# Mutating a minibinder against polyhydroxyalkanoic acid synthase

The target is polyhydroxyalkanoic acid synthase.

Target sequence: MSRPLVVSIPHRLGKDEAVRRLQAGLTRAARSVPVLSIDEERWEGDKMIFRVRALGQAAAGHVDVAEDHVRVEVVLPWLLQRFAEAAQAAIRSRGQRLLTKS

Starting binder sequence: NEEEEREMARLEENLDEFLEEVEEYEDEEDMQRFAARETARFARRIGNPRIVRLFAKLLRLYIFLVREARRDEEEEEQQQ

The two are predicted to dock like this:
């Protein structure tokens, strides 16, 4: 079993506003990623459970929204594990943009 | 099958080589030009178009991730 990639993104929006921004923008942000498609996205309060497909391989994870940060966990497919550092940095950068700009 | 396994092993090797070098390029256009050159070289050795297309998609995805990781208003301001 591959080790999950974990990214924590601080914010100053409070939980409700952060959830609203992610609900409004997360799917659009994910669709801008080349070769990525979303198989499932489900919100359960302040937690989102997702499954995406990249290059024919599934990646599953979740997003947990807290009052002062958002935590993303995802298990990368075997071939993409070598991308983990770049993916972590990209998720942090993109998440900060979603959570600090309107 | 054994031929596809060999082709995938070559893909992984070429991908690792690409990853070692691509981040030395600062400009996304230069990274994309490098990726196109490496994909063309890979395609000359691999007869399976599905494997070549997968390689190209991996390079494209990686360049996107690097670009997103580098986005910073201070870096943009300093580089201009």
């Amino acid at each position: 079993m591959s080790r999950p990639l974990v990214v924590s993104i601080p914010h100053r929006l409070g939980k409700d506003e952060a959830v609203r921004r992610l609900q409004a923008g997360l799917t659009r942000a994910a669709r801008s990623v080349p070769v990525l498609s979303i198989d499932e996205e489900r919100w359960e309060g302040d937690k989102m459970i997702f499954r995406v497909r990249a290059l024919g391989q599934a990646a599953a994870g979740h997003v947990d929204v807290a009052e002062d940060h958002v935590r993303v966990e995802v298990v990368l497919p075997w071939l993409l594990q070598r991308f983990a550092e770049a993916a972590q940095a990209a998720i942090r950068s993109r998440g900060q943009r979603l959570l600090t700009k309107s | 099958n054994e031929e596809e396994e060999r082709e995938m092993a070559r893909l992984e090797e070429n991908l690792d080589e690409f990853l070692e070098e691509v981040e030395e390029y600062e400009d996304e256009e230069d990274m994309q030009r490098f990726a196109a050159r490496e994909t063309a070289r890979f395609a000359r050795r691999i007869g399976n178009p599905r494997i070549v297309r997968l390689f190209a998609k991996l390079l494209r995805l990686y360049i996107f991730l690097v670009r997103e990781a580098r986005r910073d208003e201070e870096e943009e301001e300093q580089q201009q």

All structures and binding changes here come from computer prediction, and none is measured.

## Round 1: E68M

Q: How does E68M affect the binder's recognition of the target?

A: Predicted recognition suffers badly. On binder helix 3, E68 touches target A90, hydrogen-bonds to S93 through a backbone contact and forms a salt bridge with R94. Methionine cannot supply that charge, which may be why the variant has no reliable placement. The starting design remains the parent sequence.

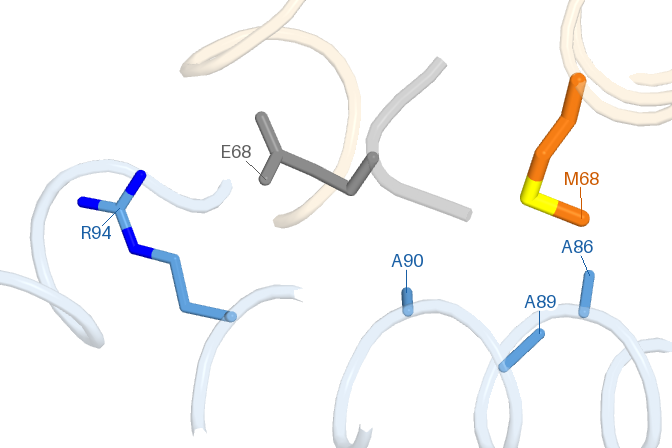
E68M overlaid on the parent's pose, with the old side chain gray, the new one orange, and target A86, A89, A90 and R94 blue. Dashes in these pictures mark polar contacts in a single prediction; only those that persist from model to model count as bonds in the text.

## Round 2: L11F and L65I

Q: Are L11F and L65I expected to increase affinity?

A: No; a large decrease is expected. On helix 1, F11 reaches target L79, which leucine only grazed. But where L65 rests against target F83, A86, A87 and A90, I65 keeps only A86. Its branching near the backbone may fit this patch poorly, though either mutation could be responsible. Both are dropped.

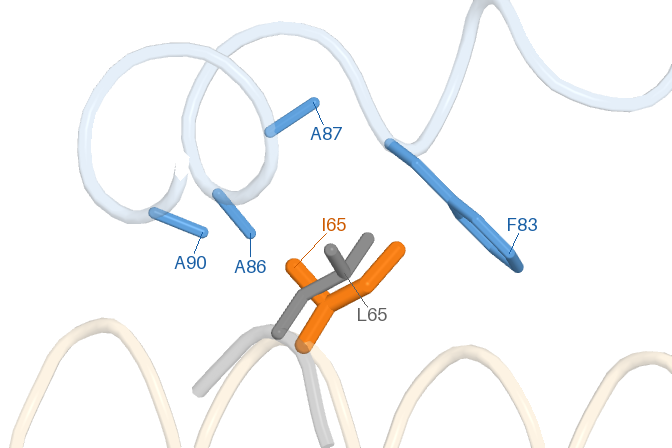
L65I beside target F83, A86, A87 and A90.

## Round 3: K57G

Q: Does K57G strengthen, weaken or preserve binding?

A: It strengthens it, by this estimate. K57, on helix 3, lies against target V35 and L55, while glycine only brushes L55. Removing a long, charged side chain from this greasy patch may help the helix settle, and binder D72 gains a salt bridge with target R97. K57G enters the parent sequence.

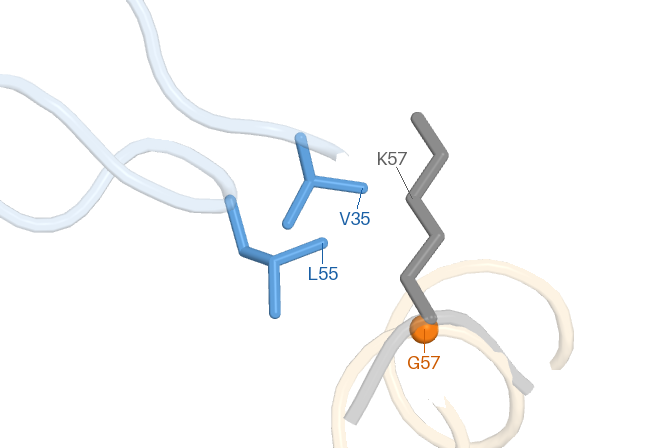
K57G beside target V35 and L55.

## Round 4: L11W and D72E

Q: Would you expect L11W and D72E to loosen the binder's hold?

A: Yes, the modelled hold loosens greatly, leaving no dependable pose. Tryptophan adds bulk where L11 skims target L79, and glutamate lengthens the acid paired with target R97. Either might disturb the fit, and neither is kept.

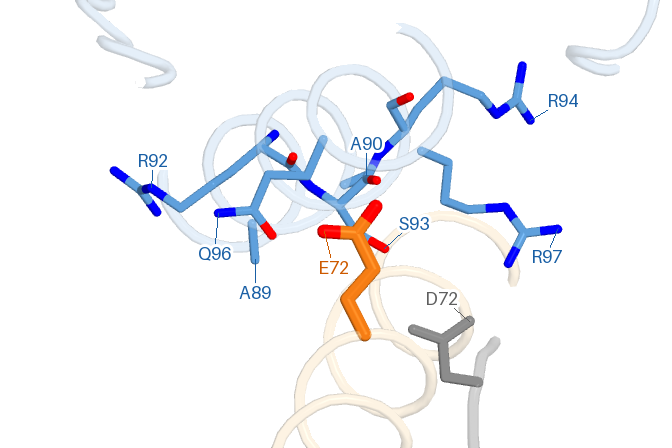
D72E overlaid on the parent's pose, near target S93, R94, Q96 and R97.

## Round 5: F64H

Q: Is binding better after F64H, or not?

A: Not better; the prediction is about the same. Both rings lie against target loop residues V33 and P34, so this helix 3 position seems to tolerate a more polar ring. The parent sequence is unchanged.

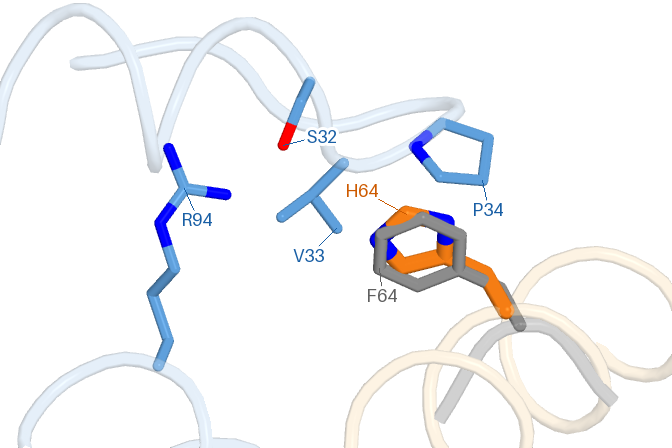
F64H beside target S32, V33, P34 and R94.

## Round 6: G57M and A69I

Q: Would G57M with A69I make a stronger or a weaker candidate?

A: Far weaker, the prediction suggests, with no convincing pose. Both enlarge small helix 3 residues, G57 near target L55 and A69 against target A89. Crowding at either site is plausible. The pair is discarded.

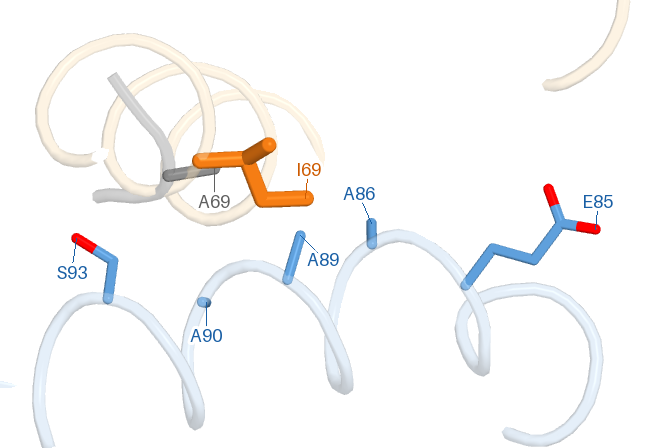
A69I overlaid on the parent's pose, near target A86, A89, A90 and S93.

## Round 7: D16R and L61S

Q: What do D16R and L61S do to recognition?

A: Predicted recognition falls sharply, and the binder's placement becomes uncertain. D16R turns helix 1's salt bridge with target R82 into a pairing of like charges. L61S puts a small polar group where leucine covers target F83. Either could be costly, and both are left behind.

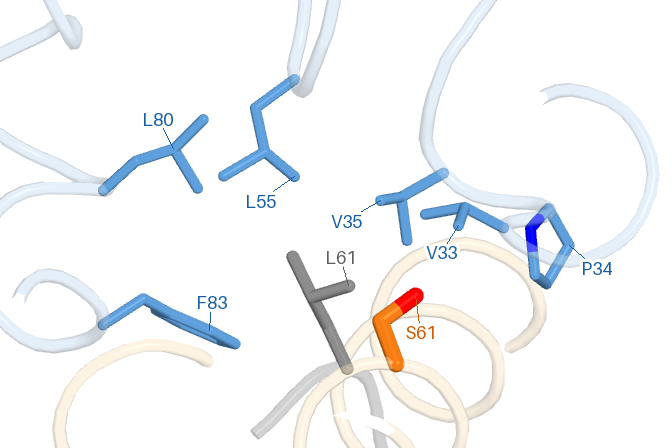
L61S near target V35, L55, L80 and F83.

## Round 8: L19I and F64H

Q: Should L19I with F64H increase affinity?

A: Yes, an increase is expected. On helix 1, I19 keeps leucine's contacts with target R82 and F83. H64 adds target S32 to V33 and P34, while binder D72 loses its salt bridge with target R97. Since F64H alone was neutral, the gain probably involves L19I, alone or in combination, though the contacts don't show how. Both join the parent sequence.

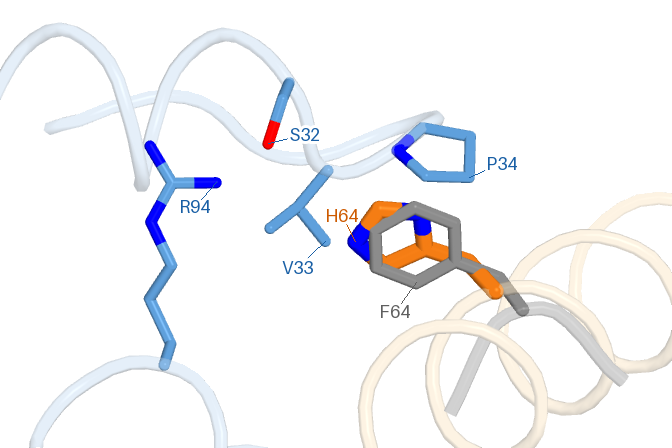
F64H beside target S32, V33, P34 and R94.

## Round 9: A69V and E75Y

Q: What is your best estimate for binding with A69V and E75Y?

A: It weakens, by this estimate. V69 touches target A90 as well as A89, but Y75, further along helix 3, gives up glutamate's salt bridge with target R97 and finds no lasting partner. The lost charge pair may outweigh the extra packing. Neither is retained.

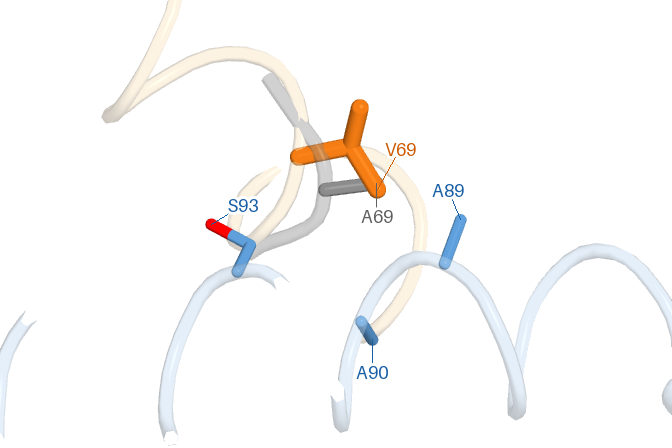
A69V beside target A89, A90 and S93.

## Round 10: L54F and A69R

Q: Would L54F and A69R loosen the hold on the target?

A: Yes, the predicted hold is much looser. On helix 3, F54 still meets target L55 and L79, and R69 still meets target A89. The contacts don't explain the drop, although both side chains are bulkier. The parent sequence stands.

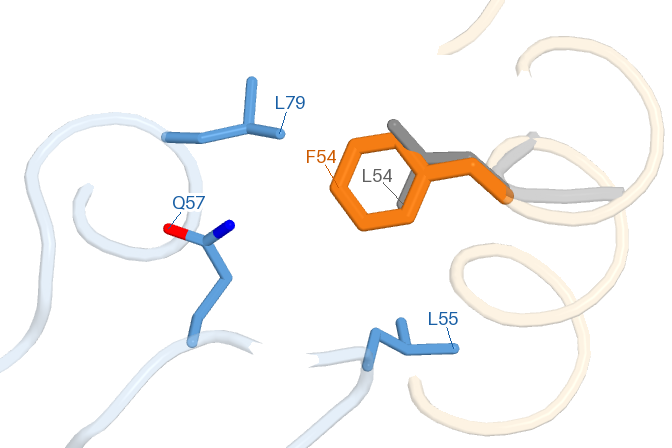
L54F beside target L55, Q57 and L79.

## Round 11: L11I, L61D and E75A

Q: Is binding better after L11I, L61D and E75A?

A: No, it is computed to be far worse, with no trustworthy pose. L11I alters a marginal contact with target L79, L61D puts a charge by hydrophobic target F83, and E75A removes the partner of target R97. Burying aspartate looks costly, but is not tested alone. All three are dropped.

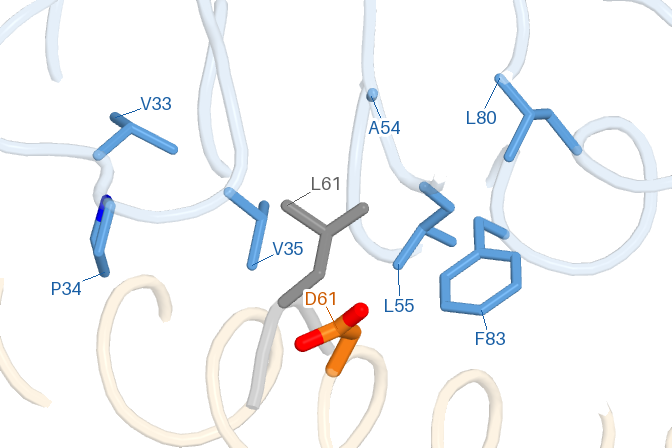
L61D near target V35, L55, L80 and F83.

## Round 12: E68S and A69S

Q: Is the variant with E68S and A69S a stronger or a weaker candidate?

A: Weaker, it seems from the model. S68 keeps the backbone hydrogen bond with target S93, but loses glutamate's packing against A90 and R94 and its salt bridge, in this parent with R97. S69 trades contact with target A89 for a hydrogen bond to the backbone of A90, apparently too little compensation. Neither carries forward.

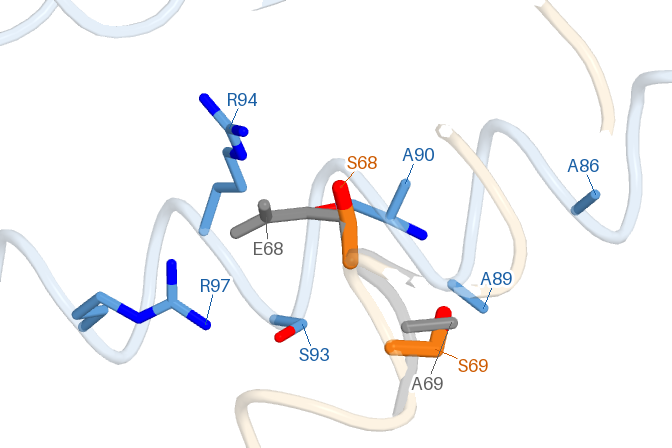
E68S and A69S near target A89, A90, S93, R94 and R97.

## Round 13: G57K

Q: How does G57K affect recognition?

A: Recognition suffers in the prediction. Lysine restores the contacts with target V35 and L55 that glycine hardly makes. This agrees with round 3: touching more of the target need not help, perhaps because lysine's length or charge suits this patch poorly. G57 stays.

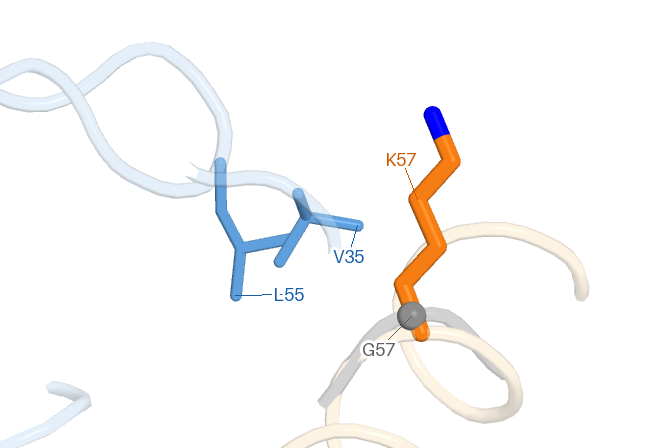
G57K beside target V35 and L55.

## Round 14: M8L, L54S and E68D

Q: Are M8L, L54S and E68D expected to raise affinity?

A: No; a steep fall is expected, with no settled pose. M8L reshapes helix 1's contact with target W78, L54S removes hydrophobic cover from target L55 and L79, and E68D shortens the acid reaching target R97. Their effects cannot be separated, and none is kept.

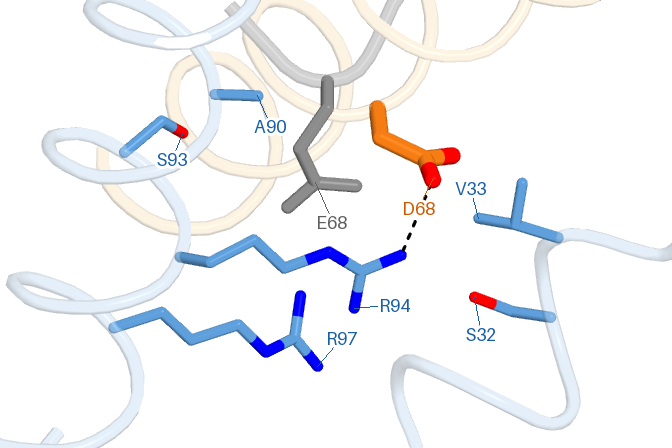
E68D near target A90, S93, R94 and R97.

## Round 15: L61V

Q: Does L61V strengthen, weaken or preserve binding?

A: It weakens it, by this estimate. Valine still touches target F83, but it is shorter and less comfortable in a helix. Position 61 seems to need leucine's shape as well as its greasiness, so L61 stays.

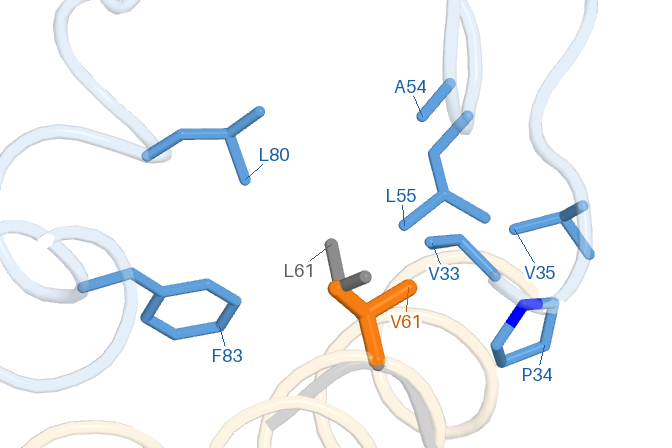
L61V near target V35, L55, L80 and F83.

## Round 16: M8F, L15F and H64I

Q: Would you expect M8F, L15F and H64I to loosen the hold?

A: Yes, it loosens markedly in the model, and the pose becomes unreliable. Helix 1 gains rigid rings where M8 meets target W78 and L15 meets target R82 and F83. H64I removes the ring lying against target S32, V33 and P34. Any of these could spoil the fit, and all are discarded.

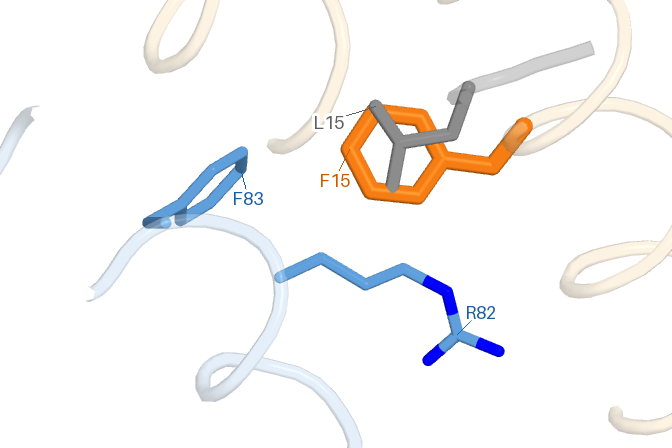
L15F beside target R82 and F83.

## Round 17: E7D, A69G and D72G

Q: Is binding better after E7D, A69G and D72G, or not?

A: Better, yes, as predicted. Position 7, on helix 1, has no lasting target contact either way. G69 only grazes target A89, where alanine rested, along with A90 and S93. G72 replaces aspartate's packing against S93 with a backbone hydrogen bond, and binder E76 gains a hydrogen bond to target Q96. Smaller residues may let the helices approach more closely, though no mutation is isolated. All three enter the parent sequence.

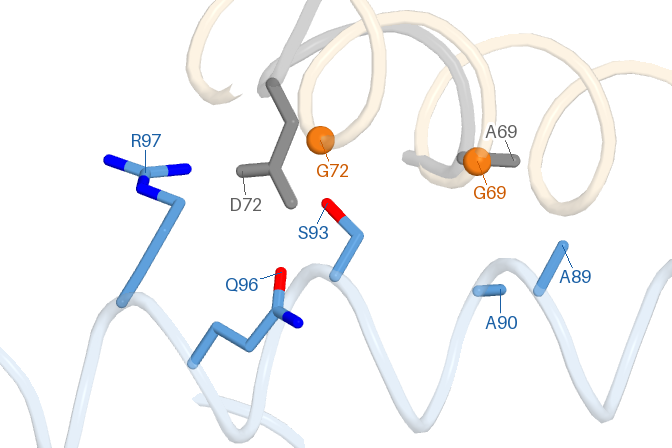
A69G and D72G near target A89, A90, S93, Q96 and R97.

## Round 18: Y25I, Y62T and H64F

Q: Would Y25I, Y62T and H64F make a stronger or a weaker candidate?

A: Much weaker, the model suggests. Loop position 25 has no steady target contact before or after. Y62, on helix 3, covers target F83 and A86, whereas threonine scarcely reaches F83. F64 adds target R94 to V33 and P34, but binder L65 loses target A87 and A90. With the position 64 swap neutral in round 5, Y62T is a reasonable suspect, though unproven. None is kept.

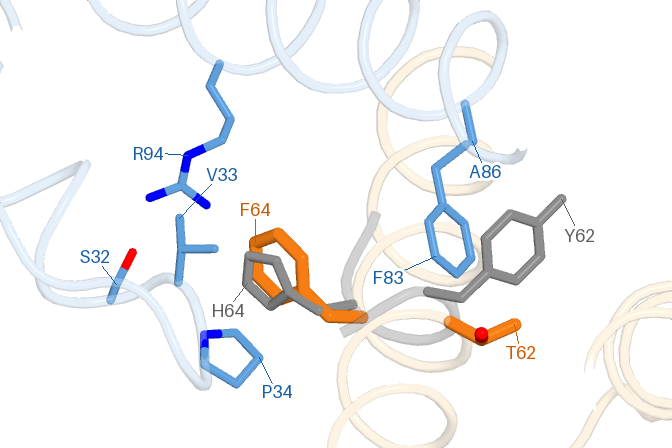
H64F and Y62T near target V33, P34, F83, A86 and R94.

## Round 19: L65M, E68N and E75N

Q: What do L65M, E68N and E75N do to recognition?

A: Predicted recognition declines. M65 keeps leucine's contacts with target F83, A86, A87 and A90. N68 loses packing against target R94 and a hydrogen bond to S93, while N75 gives up the salt bridge with target R97. Removing acids beside these arginines is a plausible cause. The parent sequence is unchanged.

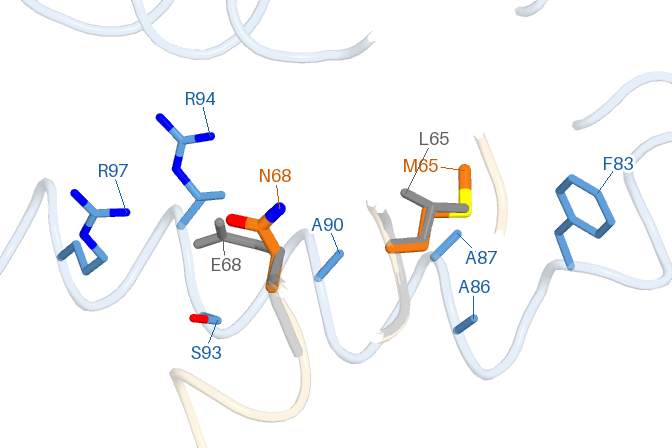
L65M and E68N near target F83, A86, A90, S93, R94 and R97.

## The resulting design

The best design comes from round 17 and carries E7D, L19I, K57G, F64H, A69G and D72G. It is predicted to bind far better than the start, with a confidently modelled interface.

Final binder sequence: NEEEERDMARLEENLDEFIEEVEEYEDEEDMQRFAARETARFARRIGNPRIVRLFAGLLRLYIHLVREGRRGEEEEEQQQ

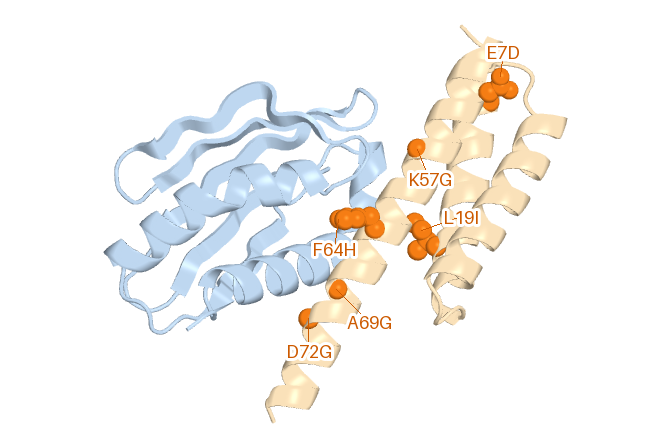
The final complex, with the target pale blue, the binder pale orange and side chains that differ from the start as orange spheres.

## What this target wants

The predictions favor a hydrophobic core around target F83, formed by binder L15, I19, L58, L61, Y62 and L65. Binder L54 and L58 cover target L55 and L79, and a ring at binder position 64 suits target V33 and P34.

Around that core, they favor acids facing the target's arginines: binder E12 and D16 at R82, E68 near S93 and R94, and E75 at R97. Binder E76 adds a hydrogen bond to target Q96.

They also favor leaving room, with glycine at binder position 57 and, as part of a joint change, at 69 and 72.

The predictions argue against lysine at 57 and against shortening L61. With less certainty, since these mutations came in groups, they disfavor polar residues at 54 or 61, shrinking Y62, isoleucine at 65, and bulk at 11 or 69. Every variant that replaces E68, E75 or D16 is also predicted to bind less well.